Mutating a minibinder against ribose 5-phosphate isomerase B

The binder covers a patch of bacterial ribose 5-phosphate isomerase B made up of one face of a helix and the neighboring strands and loops, where nonpolar side chains lie among charged ones. The binder itself is a helical protein of 77 residues. Every structure and outcome here comes from a computational model, and no binding has been measured.

Target sequence: MTTDRKIAVAADHAGLRLKSVIGEELEALGWRVLDLGTDGPEAVDYPDYGDALAVALGSGEAGCGVLVCGTGIGIAIAANRHPHVRAAVCHDVTTARLARRHNDANVLALGARIVGEQVARDCLRAFLATAYEGGRHDPRVAKLGRPAPGGPREDVADAAV

Starting binder: MSEFERELERLKREMERNLEKGTEEGTDEAVKKLVKIYVLIRRYNPGMSEEELEELLRELAEGFQEFVRLREEARRR

Here is the predicted structure of the unmutated complex.
């Protein structure tokens, strides 16, 4: 439970309080929380936090994440610019379950102005408890991670560290 | 040495120092430094295409994972 149960969380200023609620719920469920900010009420730009989560997932230290902004939509759009991210904006248990079952979503996106705290907790629990179905969904999900047209993916060793 | 190069080297050293601790907390801090490195490179290269940014992220992520792997191998000896 302890070493393999790390989850990244990030939010802009509009999502700060709900991120705190989500963090508490995650810890109660036995997850280690990698909190990427924001940390205060000052206005920030949500695309930076979508990018932060994408980097954290790319590191291999967290296999999934939660993103929060006012509606959940903008931060999910930003995160989904990264091929290894499949962020789903959810507003009820059904969307959270189906995002997992059908779409292999690895990031739950929530709108702090859209959902209340209990709905957010319910979405989180459903998201974390629901396995991807595989099967007929596999070829469609694979298209979400395709490289941009016109360029092959290249192996690049030891580029940054 | 430029301000960009100085700050990049500082962040890299901090990231490596945190990884060498061998703790979960150190690894968490190292990931936060990796995020800052990505942001720094983007800030100093505002004309990067979306394709170039994804390649940068992939390179940073792969390098980070390799550093962790090599550190773990060295510790087992």
């Amino acid at each position: 439970m302890t070493t393999d149960r790390k989850i990244a969380v990030a939010a802009d200023h509009a999502g700060l309080r709900l991120k705190s609620v989500i963090g508490e719920e995650l810890e109660a469920l036995g997850w280690r929380v990698l909190d990427l900010g924001t940390d205060g009420p000052e206005a920030v730009d949500y695309p930076d936090y979508g990018d932060a989560l994408a980097v954290a997932l790319g590191s291999g230290e967290a296999g999934c994440g939660v993103l929060v902004c006012g509606t959940g939509i903008g931060i999910a759009i930003a995160a989904n610019r990264h091929p290894h991210v499949r962020a789903a904006v959810c507003h009820d248990v059904t969307t959270a379950r189906l995002a997992r079952r059908h779409n292999d979503a690895n990031v739950l996106a929530l709108g702090a102005r859209i959902v209340g705290e209990q709905v957010a907790r319910d979405c989180l629990r459903a998201f974390l408890a629901t396995a991807y179905e595989g099967g007929r969904h596999d070829p469609r999900v694979a298209k979400l991670g395709r490289p941009a047209p016109g360029g092959p993916r290249e192996d690049v060793a030891d580029a940054a560290v | 040495m430029s301000e960009f190069e100085r700050e990049l080297e500082r962040l890299k050293r901090e990231m490596e120092r945190n990884l060498e601790k061998g703790t979960e907390e150190g690894t968490d801090e190292a990931v936060k430094k990796l995020v800052k490195i990505y942001v720094l490179i983007r800030r100093y290269n505002p004309g990067m295409s979306e394709e170039e940014l994804e390649e940068l992220l992939r390179e940073l992520a792969e390098g980070f994972q390799e550093f962790v792997r090599l550190r773990e191998e060295a510790r087992r000896r």

Each candidate makes one mutation in the working design, meaning the best binder so far, and is compared with it.

The first candidate is V31→A, in the binder's second helix, where valine rests against target L34, A56 and E61. The predicted verdict is greatly reduced binding. Alanine reaches only target L34 and the binder shifts, which suggests that valine's branches fill space needed to seat the helix.

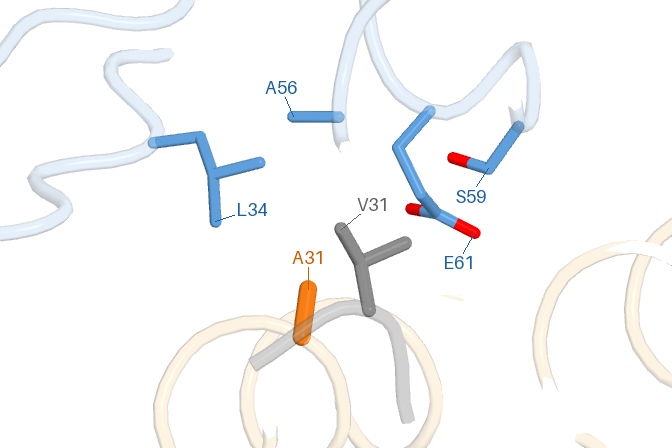
V31→A, with the old side chain gray, the new one orange, and target L34, A56, S59 and E61 blue. Only one of the repeated predictions is pictured each time, with dashes for its possible hydrogen bonds; the text counts only contacts that most of the models share.

In the third helix, L57→A shortens a leucine that touches target V55 and H82. This binder is predicted to perform like the working design, which stays in place. Alanine only grazes those residues, but binder E54 gains a salt bridge to target R81, perhaps offsetting the lost packing.

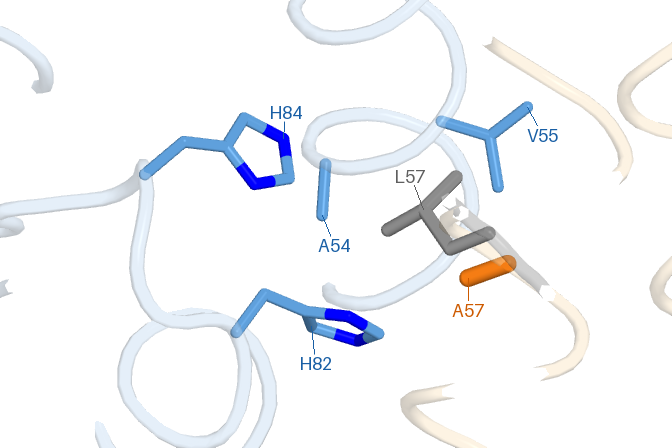
L57→A beside target A54, V55, H82 and H84.

L57→R puts a long, charged side chain in place of the same leucine. Modelled binding is weaker than that of the working design. Arginine keeps the contacts with target V55 and H82 and adds a hydrogen bond to H82. Since alanine is tolerated, the likely cost is fitting extra bulk or charge into a partly nonpolar spot.

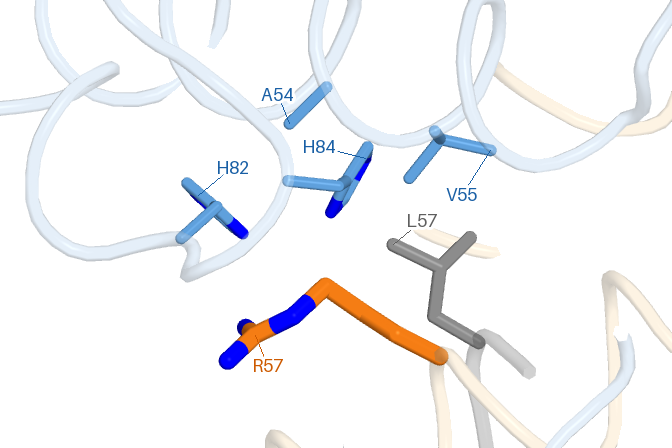
L57→R beside target A54, V55, H82 and H84.

A turn further along, A61→S alters an alanine lying against target G58. The variant gains predicted affinity and becomes the working design. Serine preserves the contact and hydrogen-bonds to the G58 backbone. Glycine leaves its backbone accessible, so a small hydroxyl group can probably reach it without crowding.

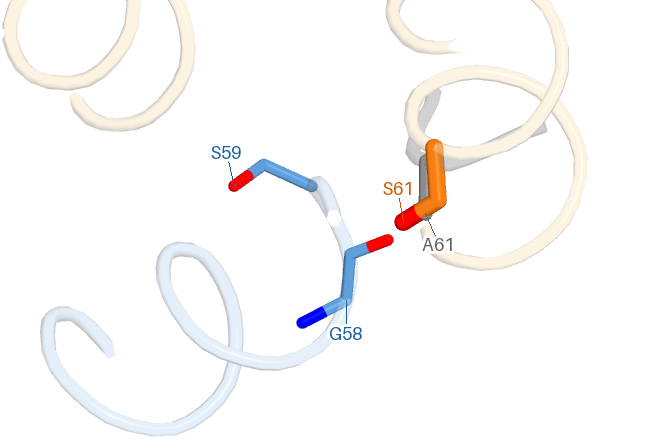
A61→S with target G58 and S59.

E24→D shortens a second-helix glutamate that forms salt bridges with target K6 and R32 but also sits near the acidic target E61. The mutation neither helps nor hurts computed binding and is set aside. Aspartate merely touches R32, so the lost attraction may be balanced by relief from repulsion.

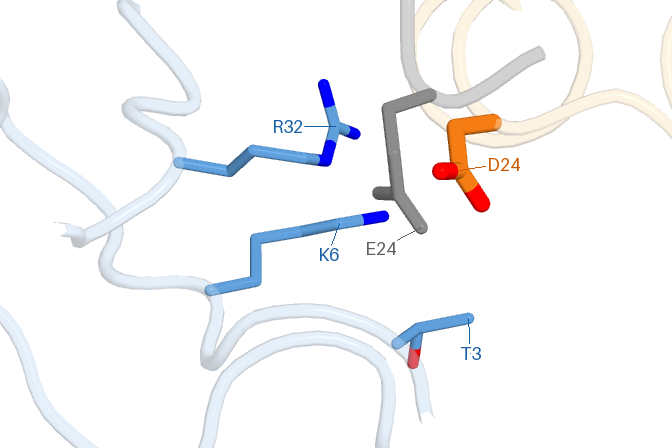
E24→D with target T3, K6 and R32.

D28→Q neutralizes a nearby aspartate that also pairs with target K6 and R32 and leans on target L34. What it produces in the model is much weaker binding. Glutamine retains the L34 contact but forms no salt bridges, suggesting that these pairings matter more at binder position 28 than at 24.

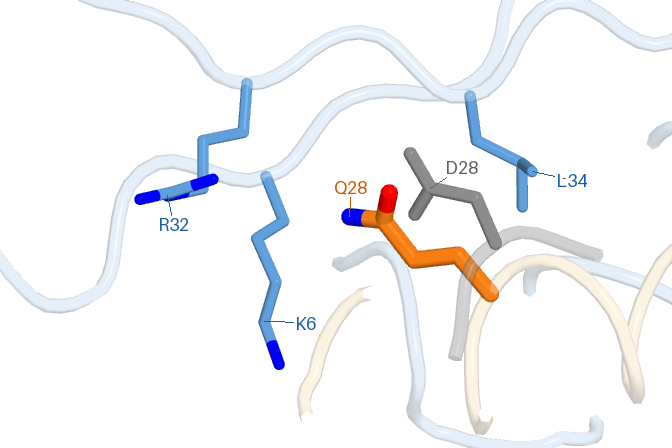
D28→Q with target K6, R32 and L34.

The binder's own L34, in the second helix, lies against target V55 and S59. The verdict on L34→Q is essentially unchanged predicted binding, so leucine stays. Glutamine makes no lasting contact and the binder adopts a different pose, a reminder that similar outcomes can conceal different arrangements.

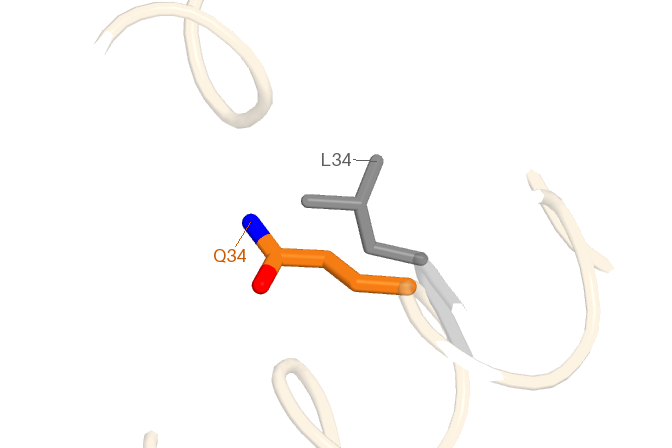
L34→Q, with the earlier binder superimposed on the new pose.

L34→M exchanges that leucine for a more flexible nonpolar residue. The candidate is predicted to outperform the working design, and M34 is carried forward alongside S61. Methionine has no stable contact with the target either, but the binder shifts: its V35 meets target L36 and its K36 pairs with target D39, while its E24 lets go of target K6. The benefit may come from this reseating, which glutamine apparently does not reproduce.

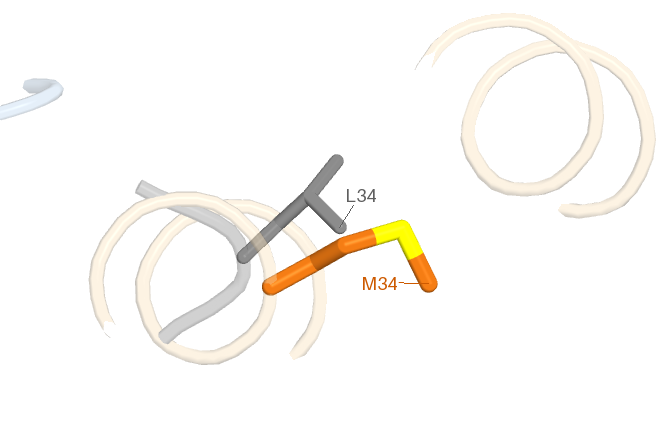
L34→M, with the earlier binder overlaid on the new pose.

V39→L enlarges a second-helix valine that now touches target Y49. Expected binding is on par with that of the working design, and valine is kept. Leucine meets target D48 instead, and the pose moves, restoring the salt bridge from binder E24 to target K6 while breaking that from binder K36 to target D39. The trade appears even.

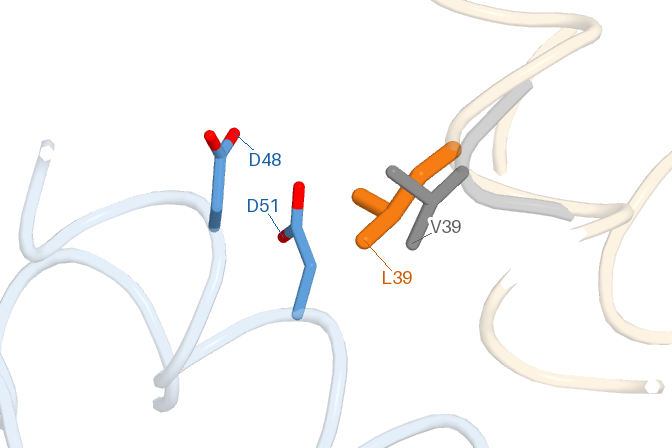
V39→L near target D48 and D51, with the earlier binder laid onto the new pose.

F4→Y adds a hydroxyl to a first-helix residue with no persistent target contact. The variant loses predicted affinity. Tyrosine does not engage the target either, yet the binder shifts, and its Y38 and L57 no longer pack against target D51. The contacts do not explain how this mutation moves the interface.

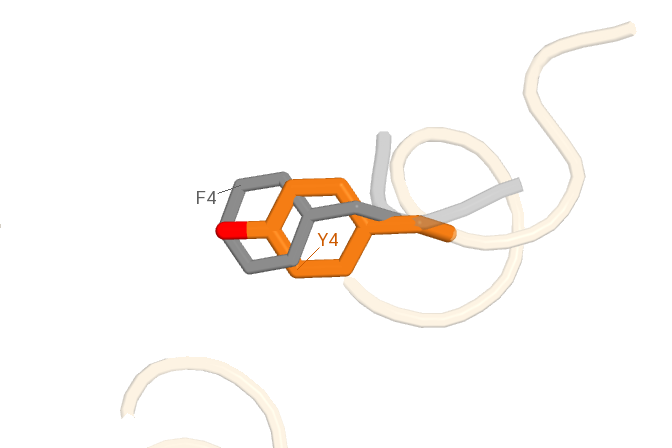
F4→Y, with no target residue near enough to draw.

E50→Q removes a charge from the third helix. This glutamate pairs with target R81 in the starting complex but has no regular partner in the working design. The mutation neither helps nor hurts modelled binding and is not adopted. Glutamine also stays free of the target, as suits a position now outside the interface.

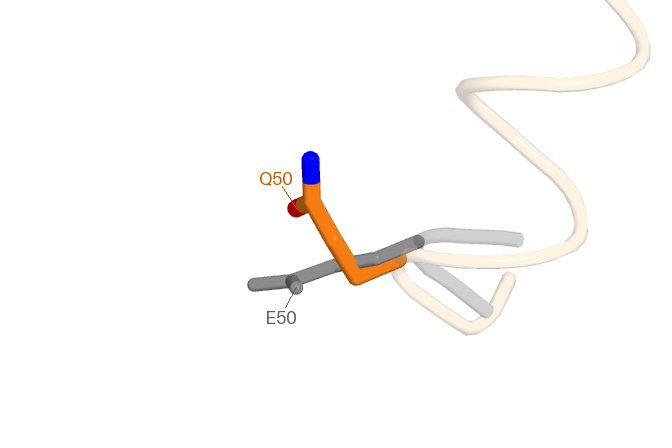
E50→Q, with no target residue in view.

Late in the third helix, R71→V replaces an arginine that forms a salt bridge with target E61 while lying near the positive target K6. The computed verdict is sharply reduced binding. Valine loses touch with the target, the pose shifts, and binder L60 and F64 come away from target V55. The salt bridge probably holds this helix where its nonpolar residues can pack.

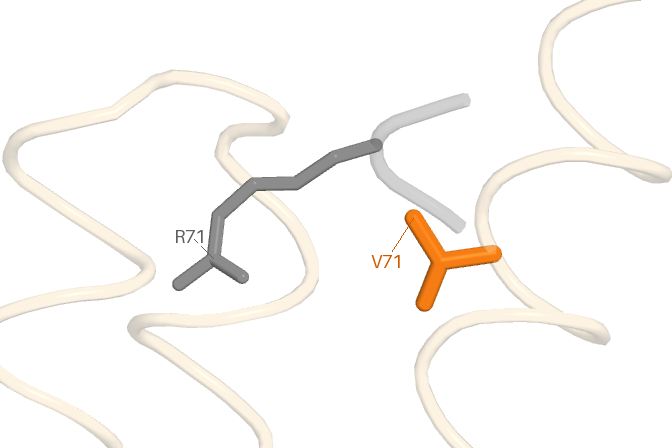
R71→V, with the earlier binder superimposed on the new pose.

R75→K changes the arginine one turn on, which pairs with target D4 and lies near target R32. In the prediction, the binder performs like the working design, so arginine remains. Lysine maintains the salt bridge to D4, suggesting that either positive side chain serves.

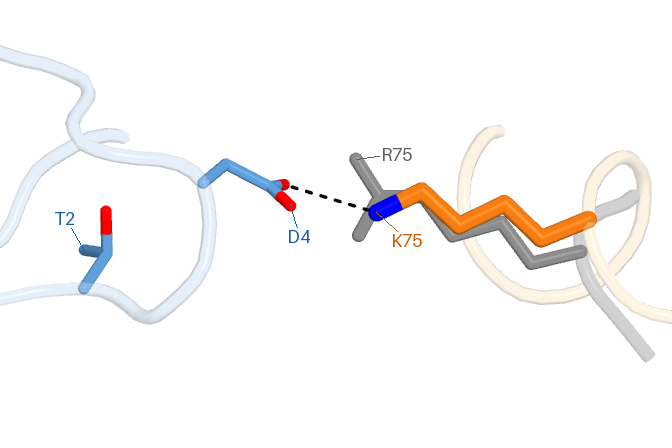
R75→K with target T2 and D4.

Back in the second helix, Y38→K replaces a tyrosine that rests on target D48 and D51 and hydrogen-bonds to D51. Predicted binding is far weaker than that of the working design. The model cannot place this binder reliably, so its contacts are unknown. Lysine might seem a natural partner for aspartates, but charge apparently cannot substitute for the broad ring and its hydroxyl.

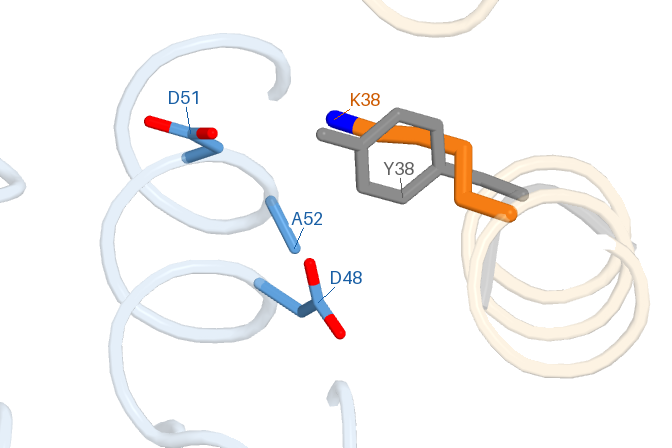
Y38→K with target D48, D51 and A52.

V35→L enlarges a valine on the same helix, nestled against target L36 and A52. The variant suffers a large loss of predicted affinity. Leucine touches the same residues, while binder F64 loses target S59 and binder R42 gains a salt bridge to target D51. These changes hardly explain so large a drop, though the space may simply fit valine better.

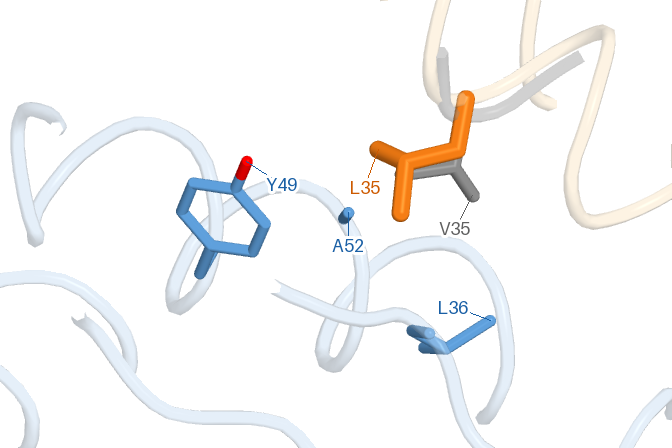
V35→L with target L36, Y49 and A52.

D28→E lengthens the aspartate paired with target K6 and R32 while preserving its charge. The expected result is much weaker binding. Glutamate keeps the salt bridges, but the binder shifts, separating its V31 from target L34 and loosening its Y38 and L57 from target D51. Taken with the glutamine result, this suggests that aspartate's short reach matters and charge alone is insufficient.

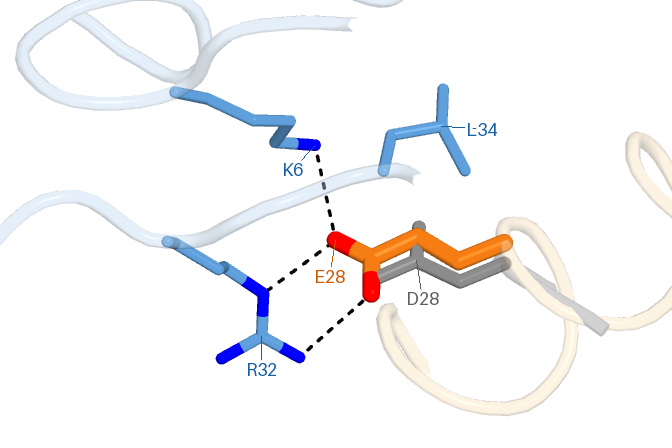
D28→E with target K6, R32 and L34.

The best design overall carries A61→S and L34→M. It is predicted to bind far better than the starting binder, and its interface is modelled with confidence.

Final binder: MSEFERELERLKREMERNLEKGTEEGTDEAVKKMVKIYVLIRRYNPGMSEEELEELLRELSEGFQEFVRLREEARRR

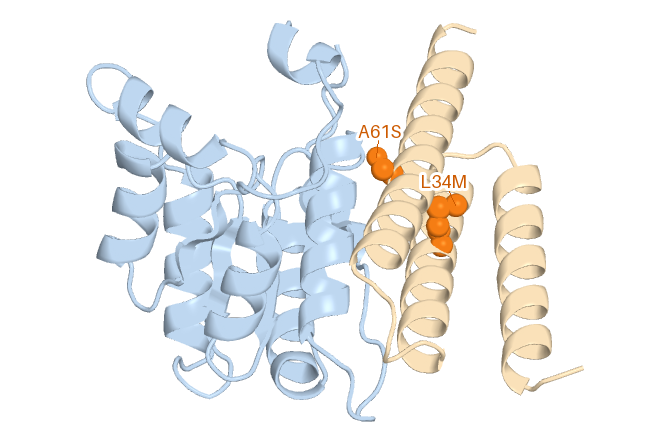
The whole final complex, with the target pale blue, the binder pale orange, and the side chains of binder M34 and S61 as orange spheres.

Against this target, the predictions favor closely fitted nonpolar residues flanked by well-placed charges. On the binder's second helix, that means a short, acidic D28 facing target K6 and R32, valines at 31 and 35 against target L34, L36 and A52, and a tyrosine at 38 over target D48 and D51. On the third helix, they favor R71 paired with target E61. Binder L60 and F64 cover target V55, although neither is tested by mutation.

Methionine at binder position 34 and serine at 61 are also favored, but neither contacts the target steadily in the final model, so serine's earlier hydrogen bond should not be assumed to persist. Binder positions 24, 39, 50 and 75 tolerate the conservative changes tried. The predictions argue against shrinking V31, enlarging V35, giving position 28 a longer side chain whether charged or neutral, trading Y38 for lysine or R71 for valine, and placing arginine at 57 or tyrosine at 4.